# A nanobody against a Thermomonas single-stranded DNA-binding protein

The starting design is a nanobody that sits against strands and loops of a single-stranded DNA-binding protein from Thermomonas. All structures and binding outcomes described here are computational estimates, and none has been measured.

Target sequence, possibly a single domain: MKLQIEITATTATTKSGTTKAGKPWQIIEQGGMVTFPNGERRRSSLQLEADAPDLQPGIYEPKDDALYPGDFGSVQISMRAKNWQRVDSKSAGK

Starting nanobody: QVQLVESGGGSVQAGGSLRLSCAASGNTDSIFMYGWFRQAPGKEREGVAALDMVWDTTYYADSVKGRFTVSLDNAKNTVYLQMNSLKPEDTALYYCAALDAPVRPGRVGRRLFNYWGQGTQVTVSA

The predicted pose of the binder on its target:
Amino acid sequence: MKLQIEITATTATTKSGTTKAGKPWQIIEQGGMVTFPNGERRRSSLQLEADAPDLQPGIYEPKDDALYPGDFGSVQISMRAKNWQRVDSKSAGK
Amino acid sequence: QVQLVESGGGSVQAGGSLRLSCAASGNTDSIFMYGWFRQAPGKEREGVAALDMVWDTTYYADSVKGRFTVSLDNAKNTVYLQMNSLKPEDTALYYCAALDAPVRPGRVGRRLFNYWGQGTQVTVSA
């Protein structure tokens, strides 16, 4: 059983705010449902890069480059969309 | 583009202190996180400290907690690393790094950072 996120949202949503110094920031995310190997499920999202198109709804798995050394703790997994890949392509799954 | 220039390295006896500076220039309005990394001879580059401007959060490697402090003078676009109680194992080339995108908290590592300085040498003698 692999870690997967099913991207169910058809469009991305934006979270925004300002830093202490008054600098505007924006995080663009597309929502879905993560299924863990033990069967637990959690609402989550993948973060889109600036100017990236919305993700096609579907099942995504982390690429090899999503895992990286925890420079400030344990091993980490990126939740940035560029480090995940769709695995239920319509040619393969349909 | 962003340029990062480190300064303040040098030689010091064990137990001593140094303060590193990293001056950022160019499109610094795009920066949302600064980091300090180090690389000792024969070792991989490792994270030392980071400062996330979106969530106002600092991160430290376990080996430096309580001894090192990262801070930012946002008006000067200069990030600092105050290093106290230095040990010979702190000897390394220290790099400043910057990230030009906001990210969720707790997702910090060397592969996240887009911009890197050339480094400043810190040597701690026994």
């Amino acid at each position: 059983m692999k870690l997967q996120i099913e991207i169910t949202a058809t469009t991305a949503t934006t979270k925004s705010g300002t830093t202490k110094a008054g600098k505007p920031w924006q995080i663009i995310e597309q929502g879905g449902m993560v299924t863990f190997p033990n069967g637990e499920r959690r609402r989550s999202s993948l973060q889109l890069e600036a100017d990236a198109p919305d993700l096609q709804p579907g099942i995504y798995e982390p690429k090899d480059d999503a895992l990286y050394p925890g420079d400030f703790g344990s091993v980490q997994i990126s939740m940035r969309a560029k480090n995940w890949q769709r695995v239920d392509s319509k040619s393969a799954g349909k | 583009q962003v340029q990062l220039v480190e300064s303040g390295g040098g030689s010091v006896q064990a137990g001593g202190s140094l303060r590193l500076s990293c001056a950022a220039s160019g499109n610094t309005d795009s920066i949302f996180m600064y980091g300090w990394f180090r690389q000792a001879p024969g070792k991989e580059r490792e994270g030392v400290a980071a400062l996330d401007m979106v969530w106002d959060t600092t991160y430290y490697a376990d080996s430096v907690k309580g001894r090192f402090t990262v801070s930012l003078d946002n008006a000067k676009n200069t990030v600092y690393l105050q290093m106290n109680s230095l040990k010979p194992e702190d000897t390394a080339l220290y790099y400043c790094a910057a990230l030009d995108a906001p990210v969720r908290p707790g997702r910090v590592g060397r592969r996240l950072f887009n911009y890197w300085g050339q480094g400043t040498q810190v040597t701690v003698s026994a």

Residues are numbered sequentially along each chain, without an antibody numbering scheme. The nanobody's CDR1 and CDR2 gather around target Thr19 to Trp25. CDR3 reaches from there to the target loop bearing Asp71 and Phe72, which CDR2 and the framework also touch. Each mutant is compared with the reference, the best design so far, initially this one.

## F32V/V54M

F32V/V54M is predicted to bind more weakly. In the reference, binder Phe32 packs against target Thr19, Lys23, Pro24 and Trp25, and binder Val54 also meets Trp25. Valine may cover too little of the ring's patch, but the mutant has no reliable pose, and either change could be responsible.

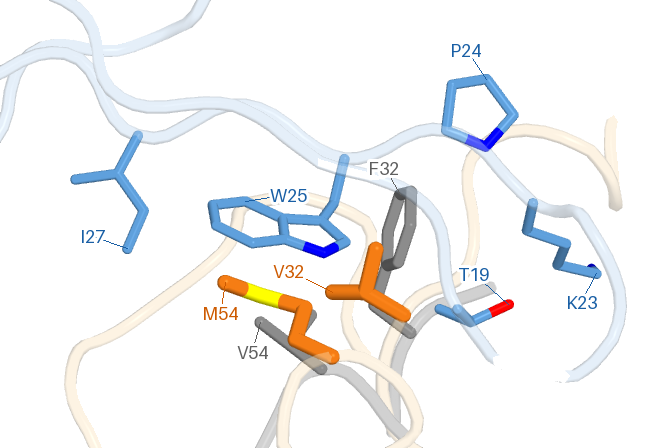
F32V/V54M near target Thr19, Lys23, Pro24 and Trp25, with old side chains gray, new ones orange and target residues blue. Dashes in these pictures mark polar contacts in a single prediction; only those that persist from model to model count as bonds in the text.

## R110M/L112M

Predicted binding is reduced for R110M/L112M, both in CDR3. Arg110 forms a salt bridge with target Asp71, whereas Leu112 only grazes target Arg80. The mutant's placement is uncertain, but methionine cannot pair with a carboxylate as arginine does, a plausible cost.

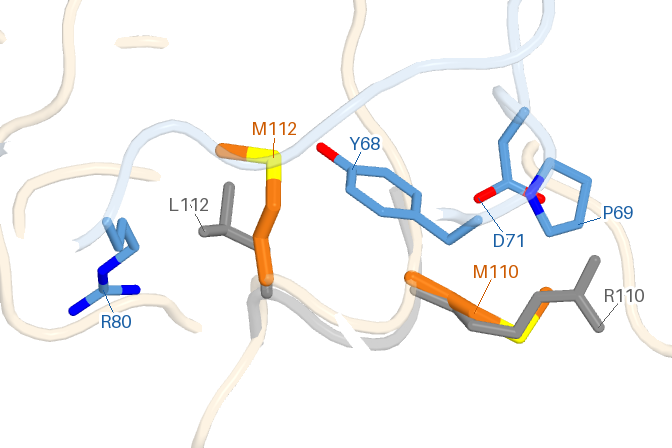
R110M/L112M beside target Tyr68, Asp71 and Arg80.

## G109A/L112G

G109A/L112G is expected to reduce affinity. Binder Gly109 merely brushes target Tyr68, Pro69 and Asp71, and Leu112 is similarly peripheral. With no dependable mutant pose, contacts do not explain the result; moving a glycine might alter the shape of CDR3.

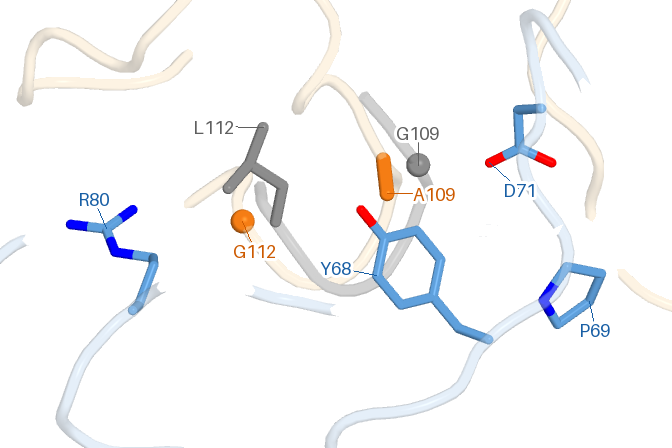
G109A/L112G near target Tyr68, Pro69, Asp71 and Arg80.

## W55F/A101E

By the model, W55F/A101E is less likely to bind. Trp55 of CDR2 lies against target Lys15 and Trp25, while Ala101 of CDR3 hardly reaches target Arg80. A smaller ring may pack less well, although the unresolved pose leaves the cause open.

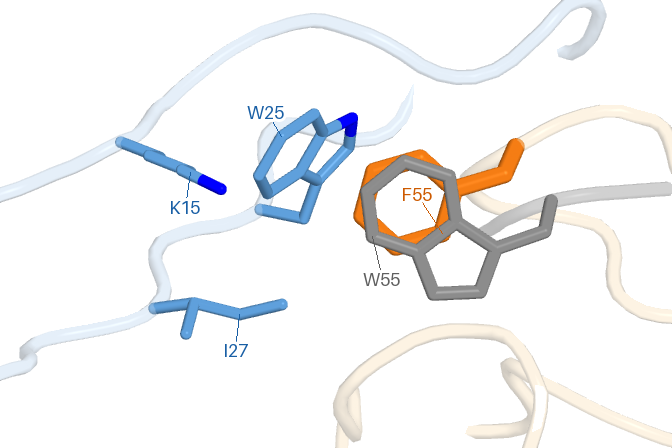
W55F with target Lys15, Trp25 and Ile27.

## F32S/L99F

F32S/L99F lowers predicted affinity and yields no trustworthy pose. Serine offers little to replace the binder's phenyl ring against target Pro24 and Trp25. Added bulk at CDR3 position 99, where leucine skims target Arg80, may also matter.

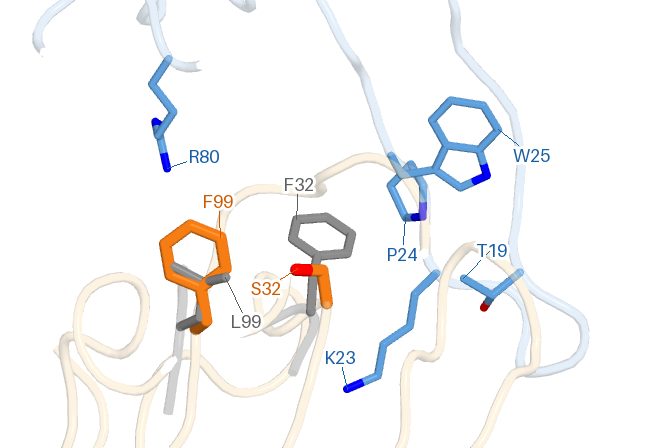
F32S/L99F near target Pro24, Trp25 and Arg80.

## A50D/R104K

Weaker binding is predicted for A50D/R104K. Ala50 of CDR2 contacts target Phe72, and Arg104 of CDR3 pairs with target Glu29 while lying near the like charge of target Lys15. Lysine preserves the charge, so an aspartate beside a nonpolar ring is the likelier burden, though no firm pose confirms this.

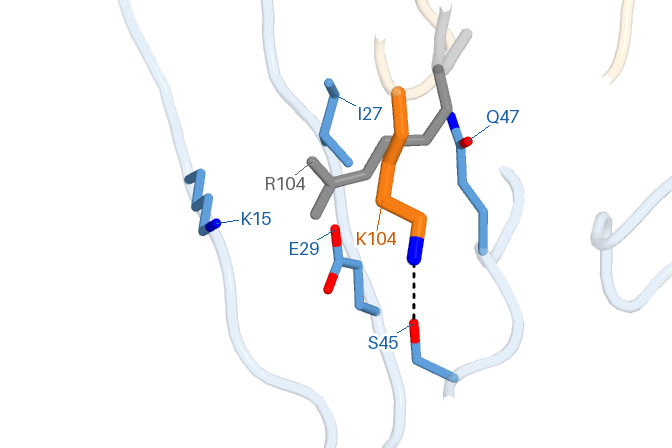
R104K among target Lys15, Glu29, Ser45 and Gln47.

## L99F/R110P

L99F/R110P is predicted to bind more weakly, with no settled pose. Besides its salt bridge, binder Arg110 hydrogen-bonds to target Asp71 through its backbone. Proline has neither the charge nor a backbone NH, but the accompanying change at 99 prevents a clean attribution.

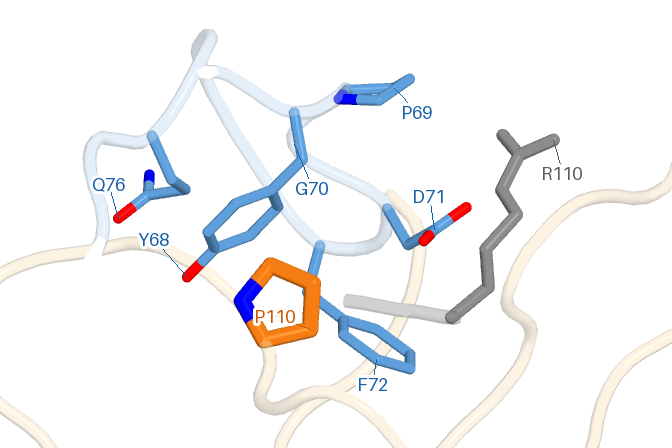
R110P, laid onto the earlier design's pose, near target Tyr68, Asp71 and Phe72.

## R110L/R111E

R110L/R111E is expected to reduce affinity. Binder Arg111 rests on target Tyr68 and hydrogen-bonds to the backbone of target Leu67. The model cannot place the mutant securely; trading both arginines for a hydrocarbon and an acid probably suits the surface around target Asp71 poorly.

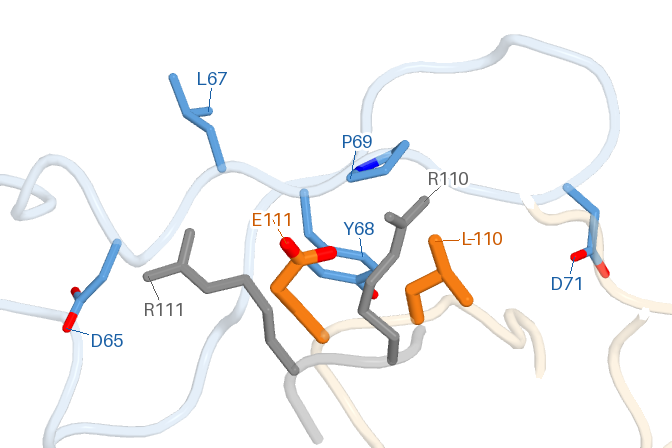
R110L/R111E beside target Asp65, Leu67, Tyr68 and Asp71.

## D29G/V108S

Predicted binding falls with D29G/V108S. Asp29 of CDR1 makes only glancing contact with target Lys23, while Val108 of CDR3 packs against target Phe72. Serine may be too small to maintain that packing, but the mutant's position is undetermined.

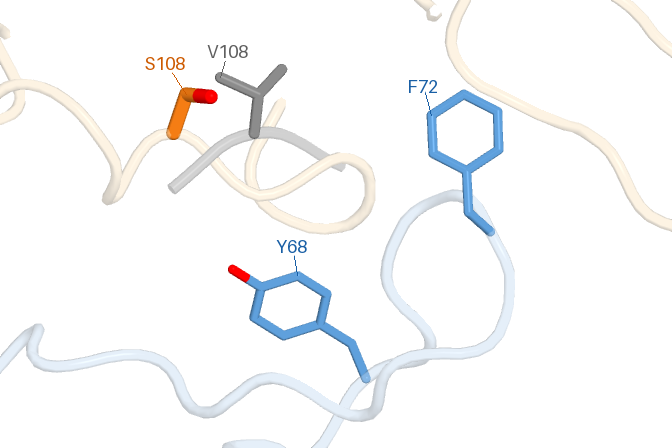
V108S beside target Tyr68 and Phe72.

## Y59D/R107N

Y59D/R107N is less likely to bind, by the model, and lacks a credible pose. Tyr59 of CDR2 leans on target Phe72, whereas Arg107 of CDR3 only brushes target Tyr68, Gln76 and Met79. Replacing an aromatic partner of Phe72 with a short acid may account for the decline.

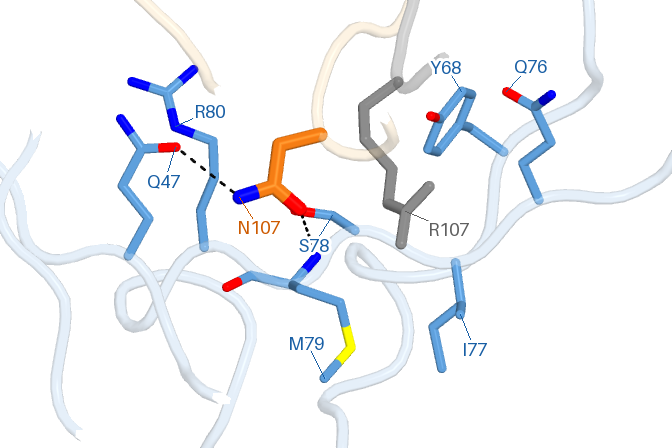
R107N near target Tyr68, Gln76, Ile77 and Met79.

## R107Q/V108E

R107Q/V108E is predicted to bind far more tightly. Binder Gln107 hydrogen-bonds to the backbone of target Ile77, where arginine made only marginal contacts nearby. Binder Glu108 retains valine's packing on target Phe72, extends it to Gly70, and hydrogen-bonds to Ser74 and the backbone of Asp71 and Phe72. A loop's backbone NH groups can cradle a carboxylate, which may outweigh the nearby negative charge of Asp71.

The binder's backbone at 106 and 108 also engages target Gln76, and its Arg104 bonds to target Ser45. Hydrogen bonds from binder Gly47 to target Asp71 and binder Arg111 to target Leu67 disappear. Both changes are carried into the new reference, their separate contributions unknown.

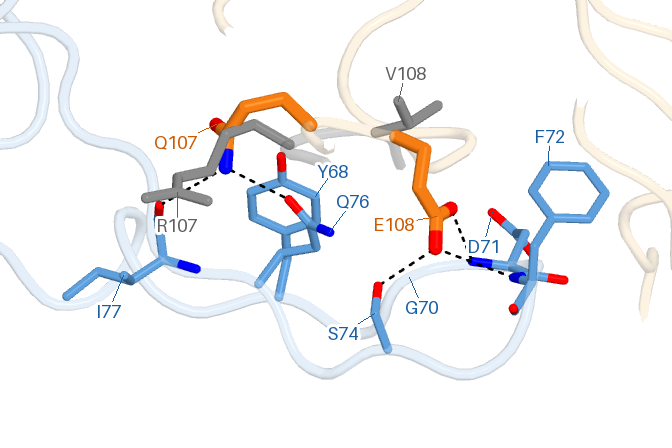
R107Q/V108E with target Gly70, Asp71, Phe72, Ser74, Gln76 and Ile77.

## M53E/R104F

M53E/R104F is expected to enhance affinity. In CDR2, a barely engaged methionine becomes Glu53, which packs on target Thr19 and forms a salt bridge with target Lys23. Binder Phe104 gives up arginine's bonds to target Glu29 and Ser45 and instead lies across target Ile27, Glu29, Ser45, Leu46, Gln47 and Met79. This partly nonpolar surface may suit a ring better than a charge, although Glu53 could supply the gain.

Binder Thr28 loses its backbone hydrogen bond to target Lys23, while the backbone of binder Glu108 gains one to target Tyr68. This mutant becomes the reference.

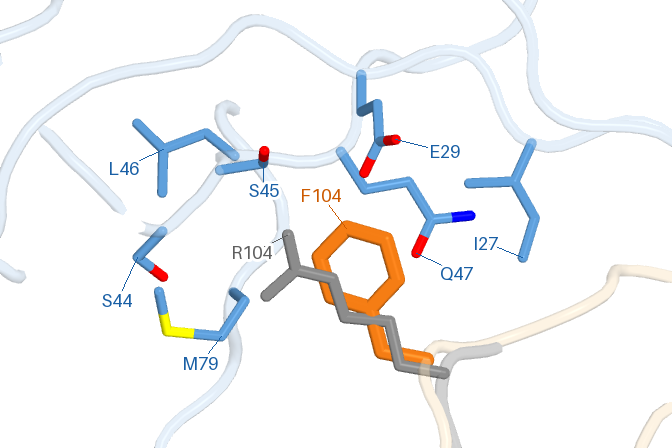
R104F against target Ile27, Glu29, Ser45, Leu46, Gln47 and Met79.

## Q107K/R111W

Predicted binding is greatly reduced for Q107K/R111W, and no convincing pose emerges. In this reference, binder Gln107 bonds to the backbone of target Ile77, and binder Arg111 to that of target Asp65 while packing on Tyr68. Lysine may not reproduce the amide's geometry, and rigid tryptophan may lack arginine's reach.

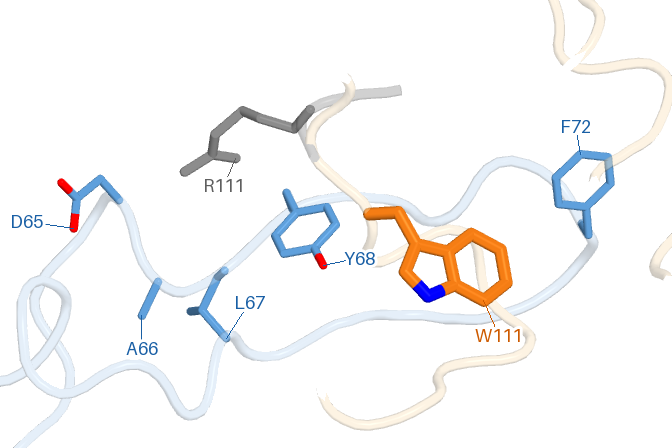
R111W, laid onto the earlier design's pose, near target Asp65, Leu67 and Tyr68.

## F32Y/A101E

F32Y/A101E leaves predicted binding essentially unchanged. Binder Tyr32 keeps the packing on target Thr19, Pro24 and Trp25, exchanging contact with Lys23 for a hydrogen bond to the Pro24 backbone. Binder Glu101 gains a salt bridge with target Arg80 but approaches target Glu49, and binder Glu108 loses its bond to the target Phe72 backbone. These effects may cancel, and neither change is kept.

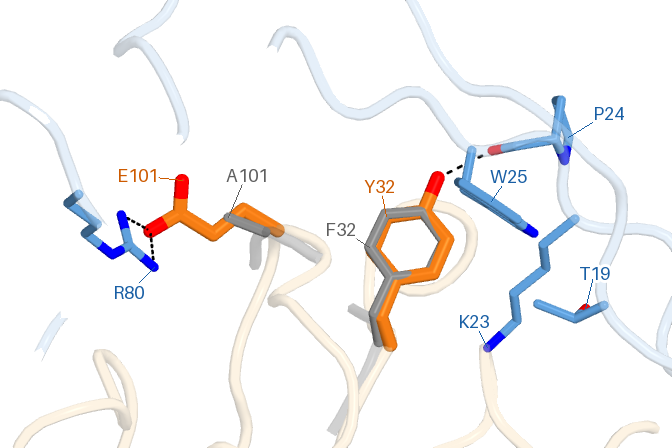
F32Y/A101E with target Thr19, Pro24, Trp25 and Arg80.

## Q107E/E108V

Q107E/E108V is predicted to bind far more weakly. Binder Glu107 hydrogen-bonds to the target backbone at Met79 instead of Ile77. The restored Val108 packs only on target Phe72, without glutamate's network of hydrogen bonds. That loss probably matters, though position 107 changes too. Regained contacts of binder Thr28 with target Lys23 and binder Pro102 with target Trp25 do not compensate.

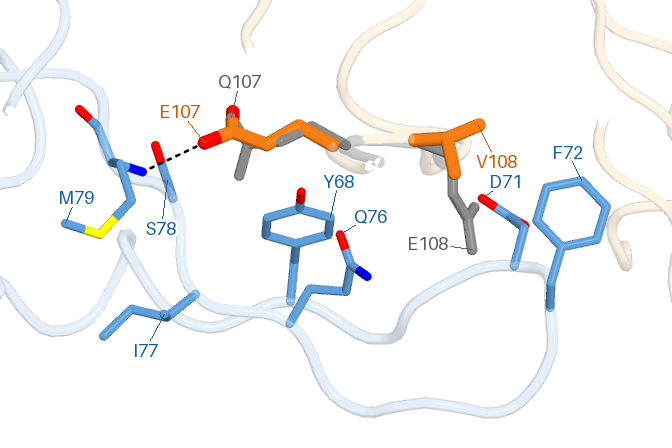
Q107E/E108V near target Asp71, Phe72, Gln76, Ile77 and Met79.

## D29Q/F32Y

D29Q/F32Y has about the same predicted affinity as the reference and is not adopted. Binder Gln29, like aspartate, scarcely meets target Lys23. Binder Tyr32 again packs in the same patch and bonds to the backbone of target Pro24, suggesting that either ring serves here.

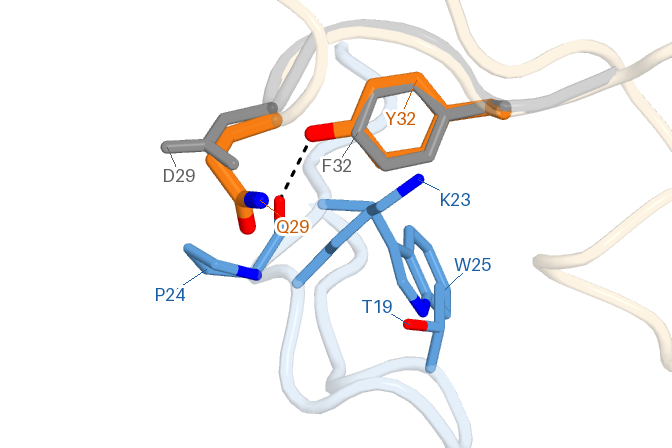
D29Q/F32Y beside target Thr19, Lys23, Pro24 and Trp25.

## The final design

The best design carries M53E/R104F/R107Q/V108E. It has a confidently modelled interface and is predicted to bind far more tightly than the start.

Final nanobody: QVQLVESGGGSVQAGGSLRLSCAASGNTDSIFMYGWFRQAPGKEREGVAALDEVWDTTYYADSVKGRFTVSLDNAKNTVYLQMNSLKPEDTALYYCAALDAPVFPGQEGRRLFNYWGQGTQVTVSA

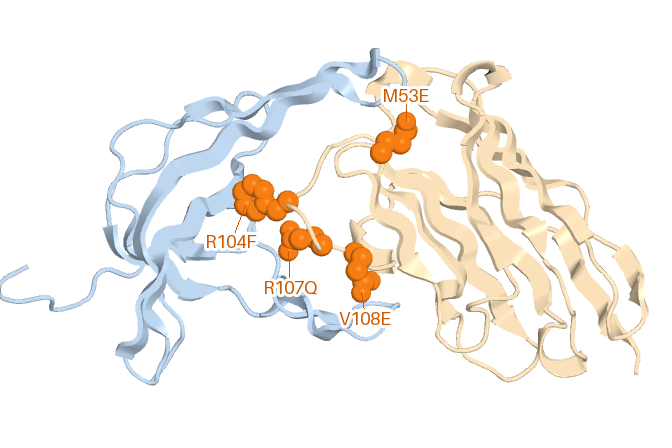
The final complex, target pale blue and binder pale orange, with side chains that differ from the start as orange spheres.

## What this target wants from a binder

The predictions favor a CDR3 that combines packing with hydrogen bonds to the target's backbone. It carries glutamine at 107 for target Ile77, glutamate at 108 for the loop from Gly70 to Ser74, and phenylalanine at 104 for the surface between Ile27 and Met79. Arginines at 110 and 111 serve target Asp71 and Tyr68.

Around target Trp25, the model favors phenylalanine or tyrosine at binder position 32, supported by Val54 and Trp55. Binder Glu53 and Asp56 complement target Lys23 and Lys20, while binder Ala50 and Tyr59 flank target Phe72.

The predictions argue against small side chains at 32, acids at 50 or 59, and replacing Arg110, Arg111 or the Gln107 and Glu108 pair. Because every mutant combines changes, these preferences for individual positions remain inferences.